# Nanobody replacements against a YCII-related domain-containing protein

The target is a YCII-related domain-containing protein from Bacillota.

Target sequence: MLFMLIVKASKNSEAGNLPPVELMQAMTQFNENLVQAGVRIMARGLHPSSNALRISYPIAGGEPVIMEGPFSEPKDLIAGFILIDVQSKEEAVYWAKRMPDPQGYGEGEIELRQVF

Starting nanobody, numbered sequentially like the target: QVQLQESGGGLVQAGGSLRLSCAASGHSISKYIMGWFRQAPGKEREFVGAIWHSGGTTSYADSVKDRFTISRDNAKNTVYLEMNNLKPEDTAVYYCAAKRGLWGVVKLREDYHYWGQGTQVTVSS

All structures and outcomes here are predictions, computed rather than measured in an assay.

## K31S, W52Y and V106I

Compared with the starting nanobody, which served as the template, the variant carrying K31S, W52Y and V106I ranked lower for predicted binding.

In CDR1, K31 had lain against target L18 and hydrogen bonded to the backbone of target G16. The much shorter serine lost that bond and only grazed L18. In CDR2, W52 had covered the target helix at M24, Q25 and T28, whereas tyrosine packed on the first two and hydrogen bonded to T28. I106 in CDR3 also packed against T28, and binder T57 traded its hydrogen bond to target Q25 for contact with target V21. The lost bonds may have outweighed the gains, but no single replacement could be blamed. None was kept.

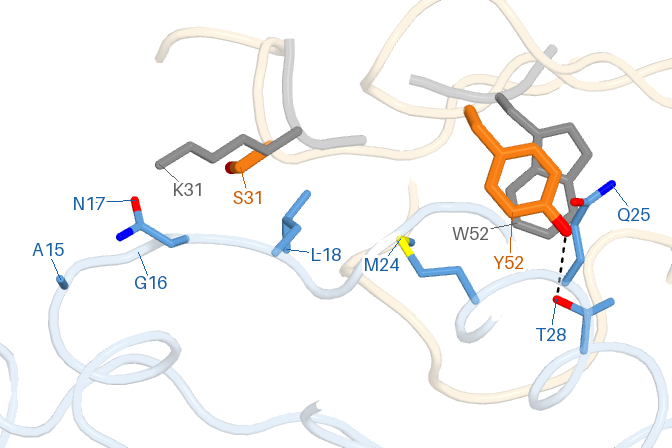
W52Y and K31S near target G16, L18, M24, Q25 and T28, with old side chains in gray, new ones in orange and target residues in blue. The close-ups each come from a single predicted structure, whose polar contacts are dashed; some don't hold up in repeat predictions, and the text doesn't count them.

## S54V, V105P and L108I

With S54V, V105P and L108I, the modelled interface was far less stable, and the template stayed unchanged.

No reliable pose emerged, so only the old contacts could be read. In CDR2, S54 had brushed target V21. In CDR3, V105 had rested on target N31 and E32, and L108 on V35, further along the same helix. Proline restricts the backbone and isoleucine branches closer to it than leucine does, so either could have disturbed the loop's fit.

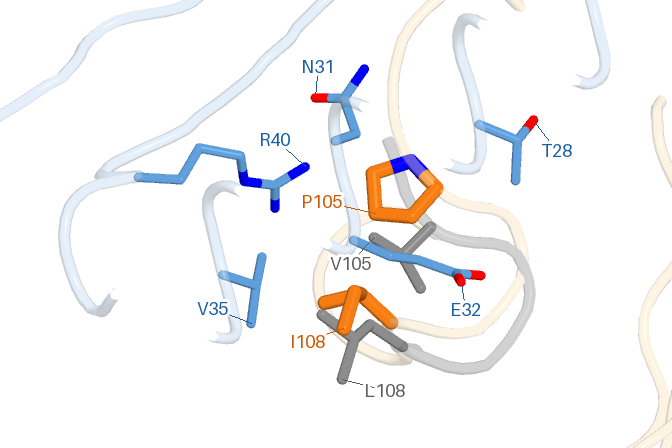
V105P and L108I beside target N31, E32, V35 and R40.

## W103G

The W103G replacement greatly reduced predicted affinity and was not adopted.

W103 had reached from CDR3 to the target's strands, packing against V7, R44, G45, A79, G80 and F81. Glycine has no side chain to cover that surface, and the variant could not be placed with confidence. The likely inference was that this template depended on the tryptophan, with nothing else positioned to take over its packing.

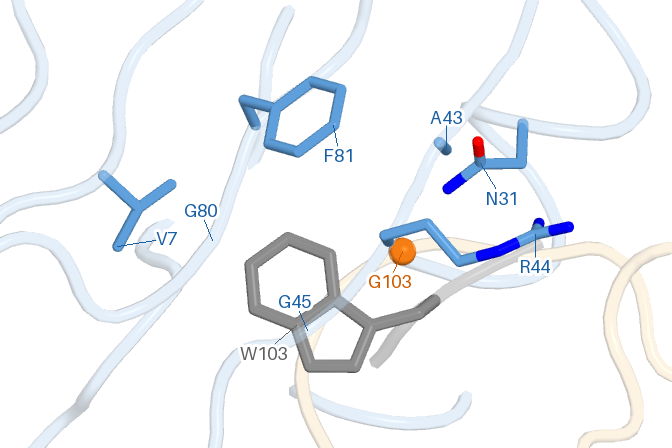
W103G among target V7, R44, G45, G80 and F81.

## G101A, V106T and Y114L

The variant with G101A, V106T and Y114L ranked about level with the template for predicted binding and was not carried forward.

The backbone of binder G101 had hydrogen bonded to target T28, while alanine instead set its methyl group against target L18. V106 and Y114 had only skimmed target T28 and H47, respectively, and their replacements made no persistent contact. Binder T57 lost its bond to target Q25. The new nonpolar contact may have offset these losses.

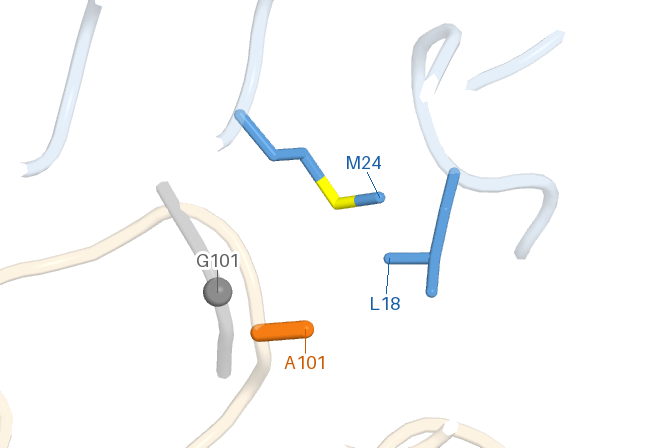
G101A beside target L18 and M24.

## H53W, L102Y and G104Q

After H53W, L102Y and G104Q, the interface was predicted to be less stable, so the template was retained.

W53 in CDR2 covered target L18 and M24, as histidine had. Binder L102 had sat against target P19, M24 and M27. Tyrosine gave up M27 but reached target P102, packing on it and hydrogen bonding to its backbone. Q104 did likewise with target A43, which glycine had only approached, and binder W103 added contacts with target M27 and N31.

These gains did not explain the decline. Three larger side chains may have introduced strain that contacts alone would not reveal.

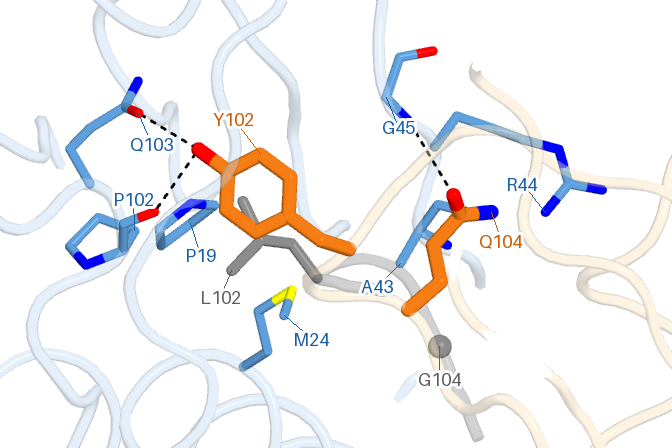
L102Y and G104Q near target P19, M24, A43 and P102.

## E110Q

E110Q was roughly neutral for predicted affinity and was left out of the template.

This CDR3 residue hydrogen bonded to target R44 through its own backbone, and glutamine preserved the bond. Removing the negative charge probably mattered little because the interaction did not use the side chain.

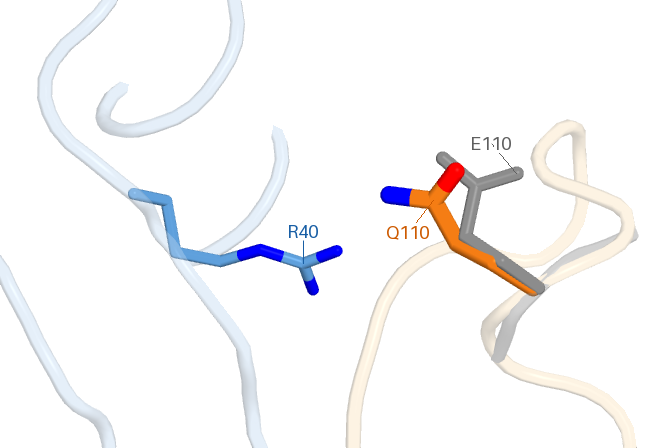
E110Q beside target R40.

## G101S

Set against the template, the G101S variant ranked lower for predicted binding and was dropped.

The backbone bond from position 101 to target T28 disappeared, and serine made only glancing contact with target L18, M24 and T28. Neighbouring binder L102 also lost its packing on target P19. Alanine had forfeited the same bond but had packed against L18. The more polar serine apparently offered no such compensation beside these greasy side chains.

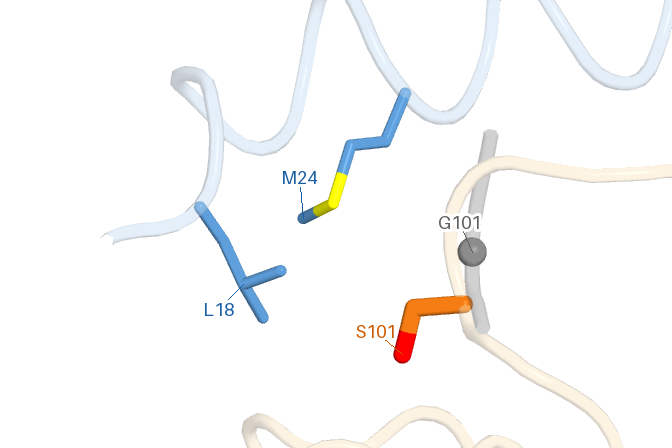
G101S beside target L18 and M24.

## S54E, G101H and G104H

The combination of S54E, G101H and G104H gave a much less stable predicted interface and was discarded.

The complex had no dependable pose. In the template, G101 had bonded to target T28, and G104 had lain close to target T28, N31, R40 and A43. Histidine rings at both sites may have crowded CDR3 or prevented bends that glycine allows. A contribution from the new charge at position 54, near target V21, could not be excluded.

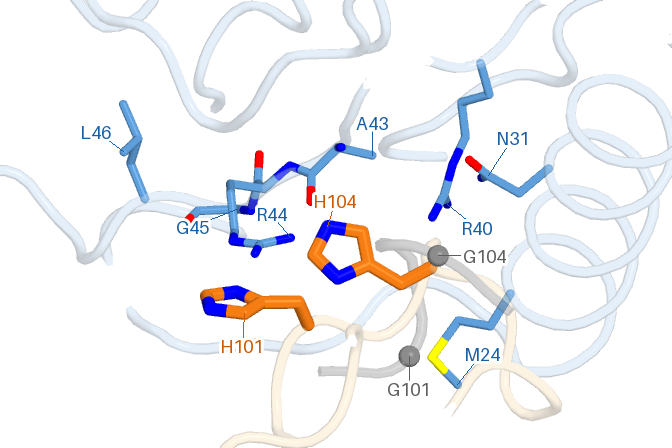
G104H and G101H near target M24, N31, R40, A43 and R44.

## Y114R

Y114R lowered predicted affinity, leaving the template as it was.

Y114, at the end of CDR3, had made only marginal contact with target H47, and arginine made no lasting contact. Further away, binder L102 lost its packing against target P19 and M24, which suggested an indirect effect on the loop. Leucine at 114 had been tolerated in a combined variant, so arginine's charge or length seemed a likelier cause than loss of the ring.

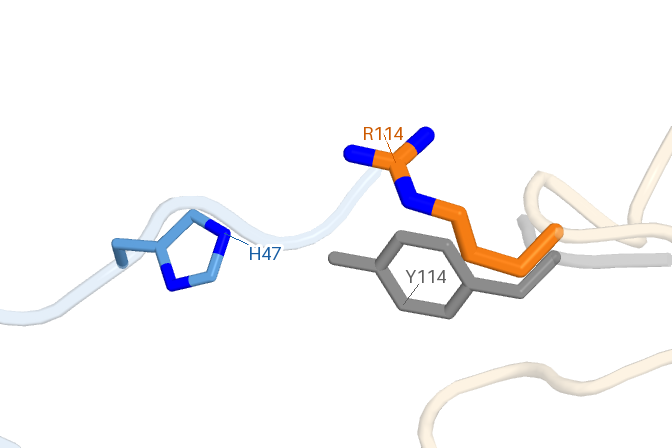
Y114R beside target H47.

## S54D, L102I and V106L

The variant with S54D, L102I and V106L ranked higher for predicted binding and became the new template.

I102 kept leucine's contacts with target M24 and M27 but exchanged target P19 for target P102. D54 and L106 stayed in light contact with target V21 and T28, respectively, and binder H53 gained packing against V21. Isoleucine's shape may have suited this nonpolar patch while CDR2 settled closer, although the gain could be credited only to the three replacements together.

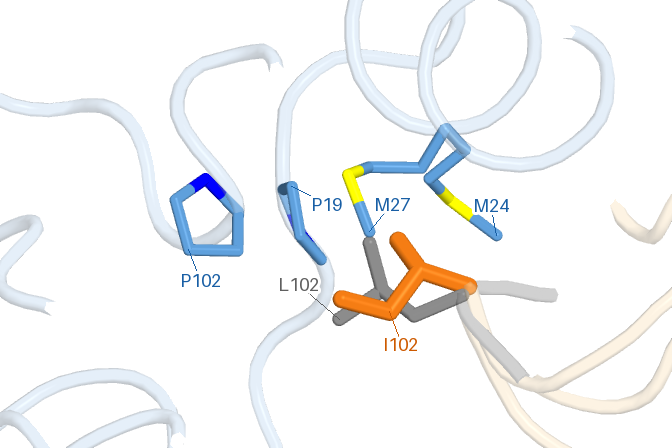
L102I among target P19, M24, M27 and P102.

## H53Y

With H53Y alone, the modelled interface was less stable, and histidine was retained.

Tyrosine preserved the packing against target L18, V21 and M24 and added a hydrogen bond to the backbone of target P19. The contacts therefore did not account for the outcome. In this template, the extra bond evidently brought no net benefit.

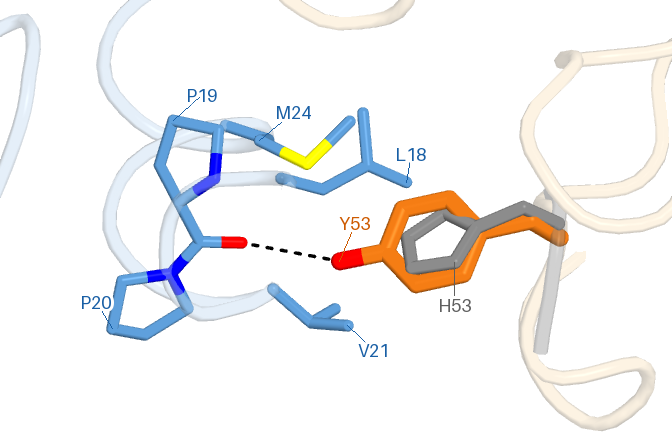
H53Y near target L18, P19, V21 and M24.

## W52N, T57R and R100Q

Together, W52N, T57R and R100Q sharply reduced predicted affinity, and none was kept.

The small, polar N52 held none of tryptophan's contacts with target M24, Q25 and T28. R57 packed against target Q25 where threonine had hydrogen bonded. Position 100 in CDR3 remained peripheral, shifting from target G16 and L18 toward G45. Binder K31, H53 and I102 lost packing on target L18, V21 and P102, respectively, though I102 gained target P19. Removing the aromatic cover from the helix was a plausible, but not isolated, cause.

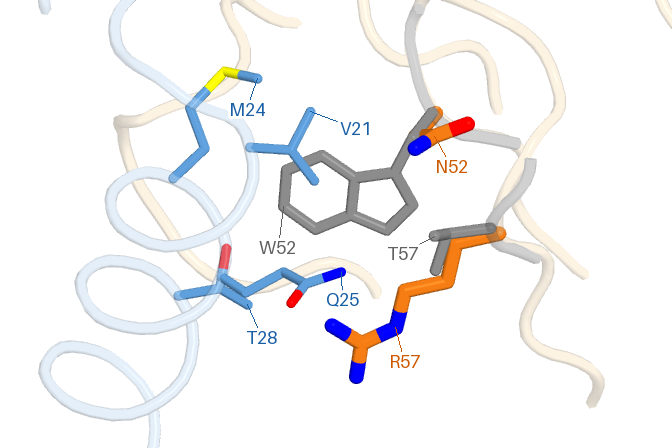
W52N and T57R beside target V21, M24, Q25 and T28.

## W52Y, H53Y and W103G

Relative to the template, the variant combining W52Y, H53Y and W103G ranked higher for predicted binding, and all three replacements were carried forward.

Y52 packed on target V21, M24 and Q25 and hydrogen bonded to T28, while Y53 again bonded to the backbone of target P19. Binder D54 and T57 both packed against V21, and T57 swapped its bond to Q25 for packing. In CDR3, G103 gave up the strand contacts and merely brushed target M24, M27 and N31, while I102 lost its packing on M24 and M27.

Each replacement had appeared in a poorer variant, two of them alone. Here, closer CDR2 packing and a more flexible CDR3 may have allowed a different fit. The value of a replacement apparently depended on its neighbours.

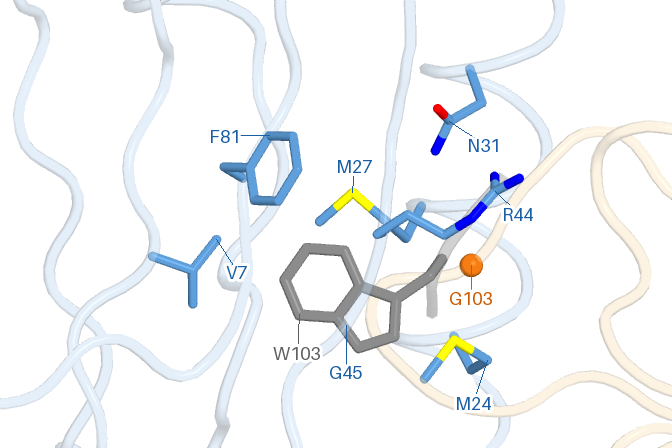
W103G near target V7, M24, M27, N31, R44 and F81.

## L106V

The interface after L106V was computed to be less stable, so leucine stayed.

Both side chains packed against target T28, but with valine the backbone bond from binder E110 to target R44 was lost. Since this reversion was made alone, it supported leucine in this template, perhaps because its longer reach held CDR3 in a more favorable position.

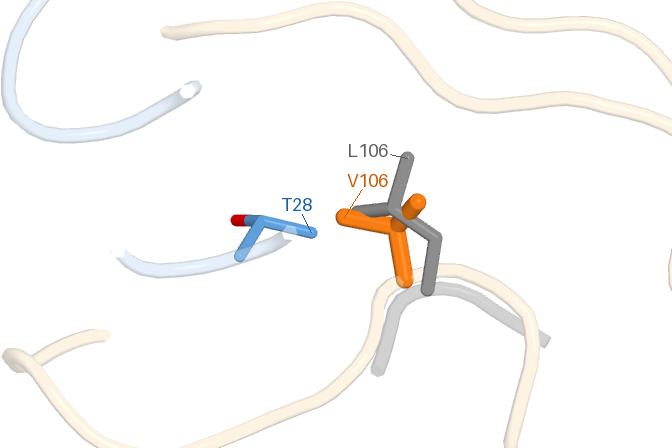
L106V beside target T28.

## K99L

K99L enhanced predicted affinity and joined the template.

Neither lysine nor leucine at this position near the base of CDR3 made sustained contact with the target. Elsewhere, however, binder Y52 gained packing on target T28, the backbone of G103 hydrogen bonded to target R40, and K107 formed a salt bridge with target E32. A nonpolar residue at 99 probably acted indirectly, helping the loop adopt a shape that presented these groups.

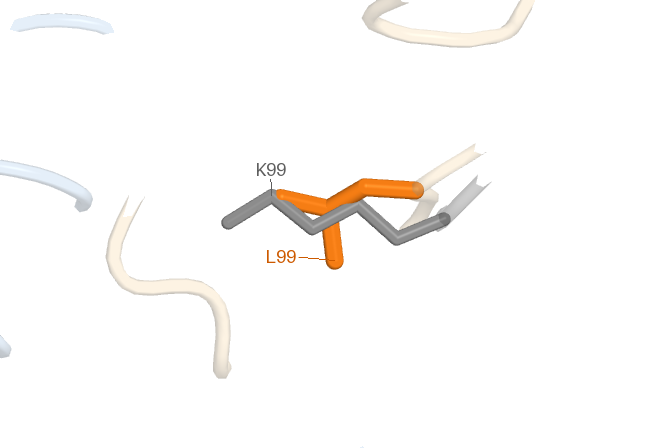
K99L, with no target residue close enough to be drawn.

## Y52L, G103R and L106V

The variant bearing Y52L, G103R and L106V ranked far below the template for predicted binding and was set aside.

Its placement on the target was uncertain. Leucine could not reproduce the hydrogen bond from Y52 to target T28 or its broad ring surface. G103 had bonded to target R40, so arginine there risked both crowding and charge repulsion. L106V had already been unfavorable alone, and the three effects may have compounded.

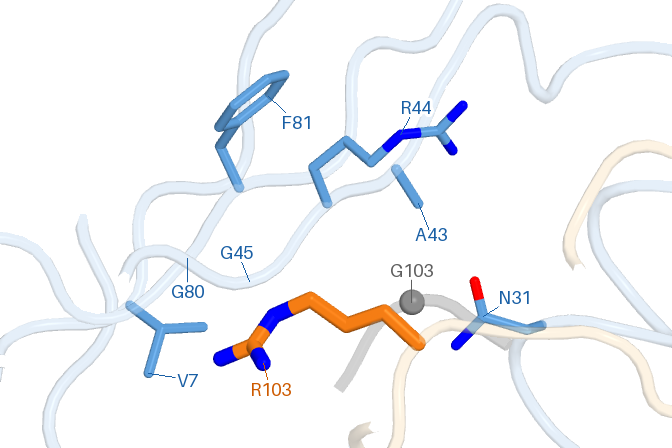
G103R near target V7, N31, R44, G45 and F81.

## Y53V, D54V and I102E

Following Y53V, D54V and I102E, the predicted interface was far less stable, and the template stood.

Again, no trustworthy pose was obtained. In the current template, I102 lay against target V7, G80 and I82, partly occupying the strand surface once covered by W103, and its backbone bonded to target N31. Glutamate would have brought a charge into this nonpolar site, which is usually costly. V53 also lacked tyrosine's ring and its hydroxyl for bonding to target P19, while V54 changed a contact with target V21.

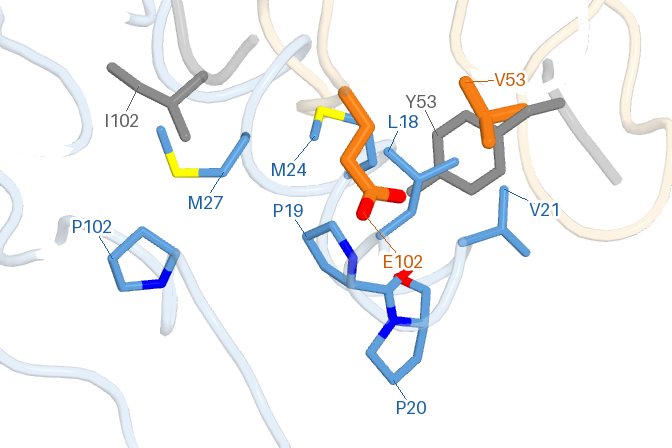
I102E and Y53V, laid onto the template's pose, near target L18, P19, V21, M24, M27 and P102.

## R100L, G103S and V105P

R100L, G103S and V105P together greatly weakened predicted affinity and were not retained.

L100 lost arginine's faint contacts with target G16 and L18. S103 kept the backbone bond to target R40 and added packing on R44, and P105 still rested on target N31 and E32. Binder D111 gained a salt bridge with R44, but K107 lost its bridge to E32 and I102 lost target I82. These changes only partly explained so large a drop. Replacing glycine and introducing proline may have restricted the loop's shape.

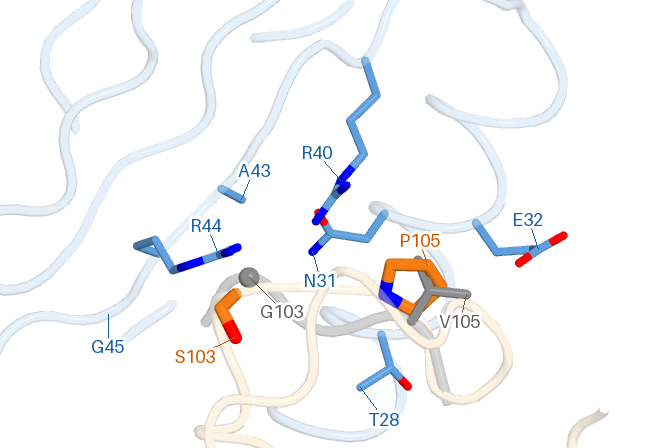
V105P and G103S near target N31, E32, R40 and R44.

## The final design

The best design was the template established by K99L, carrying W52Y, H53Y, S54D, K99L, L102I, W103G and V106L. It ranked far above the starting nanobody for predicted binding, and its interface was modelled with confidence.

Final sequence: QVQLQESGGGLVQAGGSLRLSCAASGHSISKYIMGWFRQAPGKEREFVGAIYYDGGTTSYADSVKDRFTISRDNAKNTVYLEMNNLKPEDTAVYYCAALRGIGGVLKLREDYHYWGQGTQVTVSS

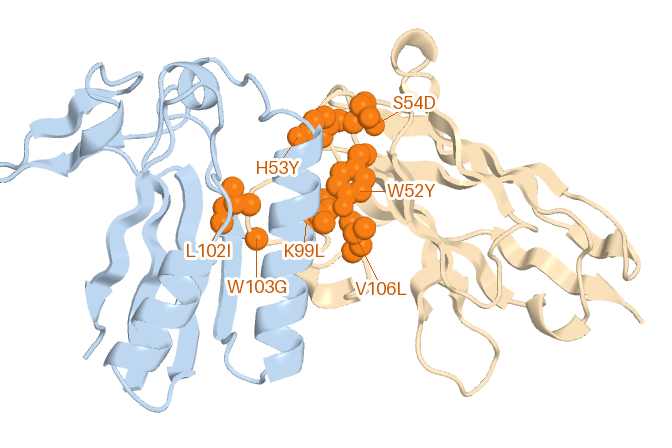
The whole final complex, with the target in pale blue, the binder in pale orange and side chains that differ from the start as orange spheres.

## What this target wants from a binder

The predictions favored aromatic cover for target L18 and the helix face from V21 to T28. Binder Y52 and Y53 supplied it, with hydrogen bonds to T28 and the P19 backbone, although these tyrosines improved the design only together and alongside W103G. D54 and T57 added packing on the helix, and the long K31 reached target G16 and L18.

On the target's strands, the predictions favored a nonpolar side chain near V7 and G80, first W103 and finally I102. In the final arrangement, glycine at 103 bonded to target R40, while V105, L106 and L108 lay along the helix. Complementary charges paired binder K107 with target E32 and D111 with R40. Leucine at 99 appeared to support the loop from outside the interface.

The predictions disfavored serine at 101, arginine at 114 and, in the later template, valine at 106. Combined variants also gave tentative reasons to avoid nonaromatic residues at 52 and 53, charge at 102, bulk at 101 and 104, and proline at 105. Extra hydrogen bonds did not reliably help, and the most favorable designs were those in which CDR2 and CDR3 appeared to fit the target together.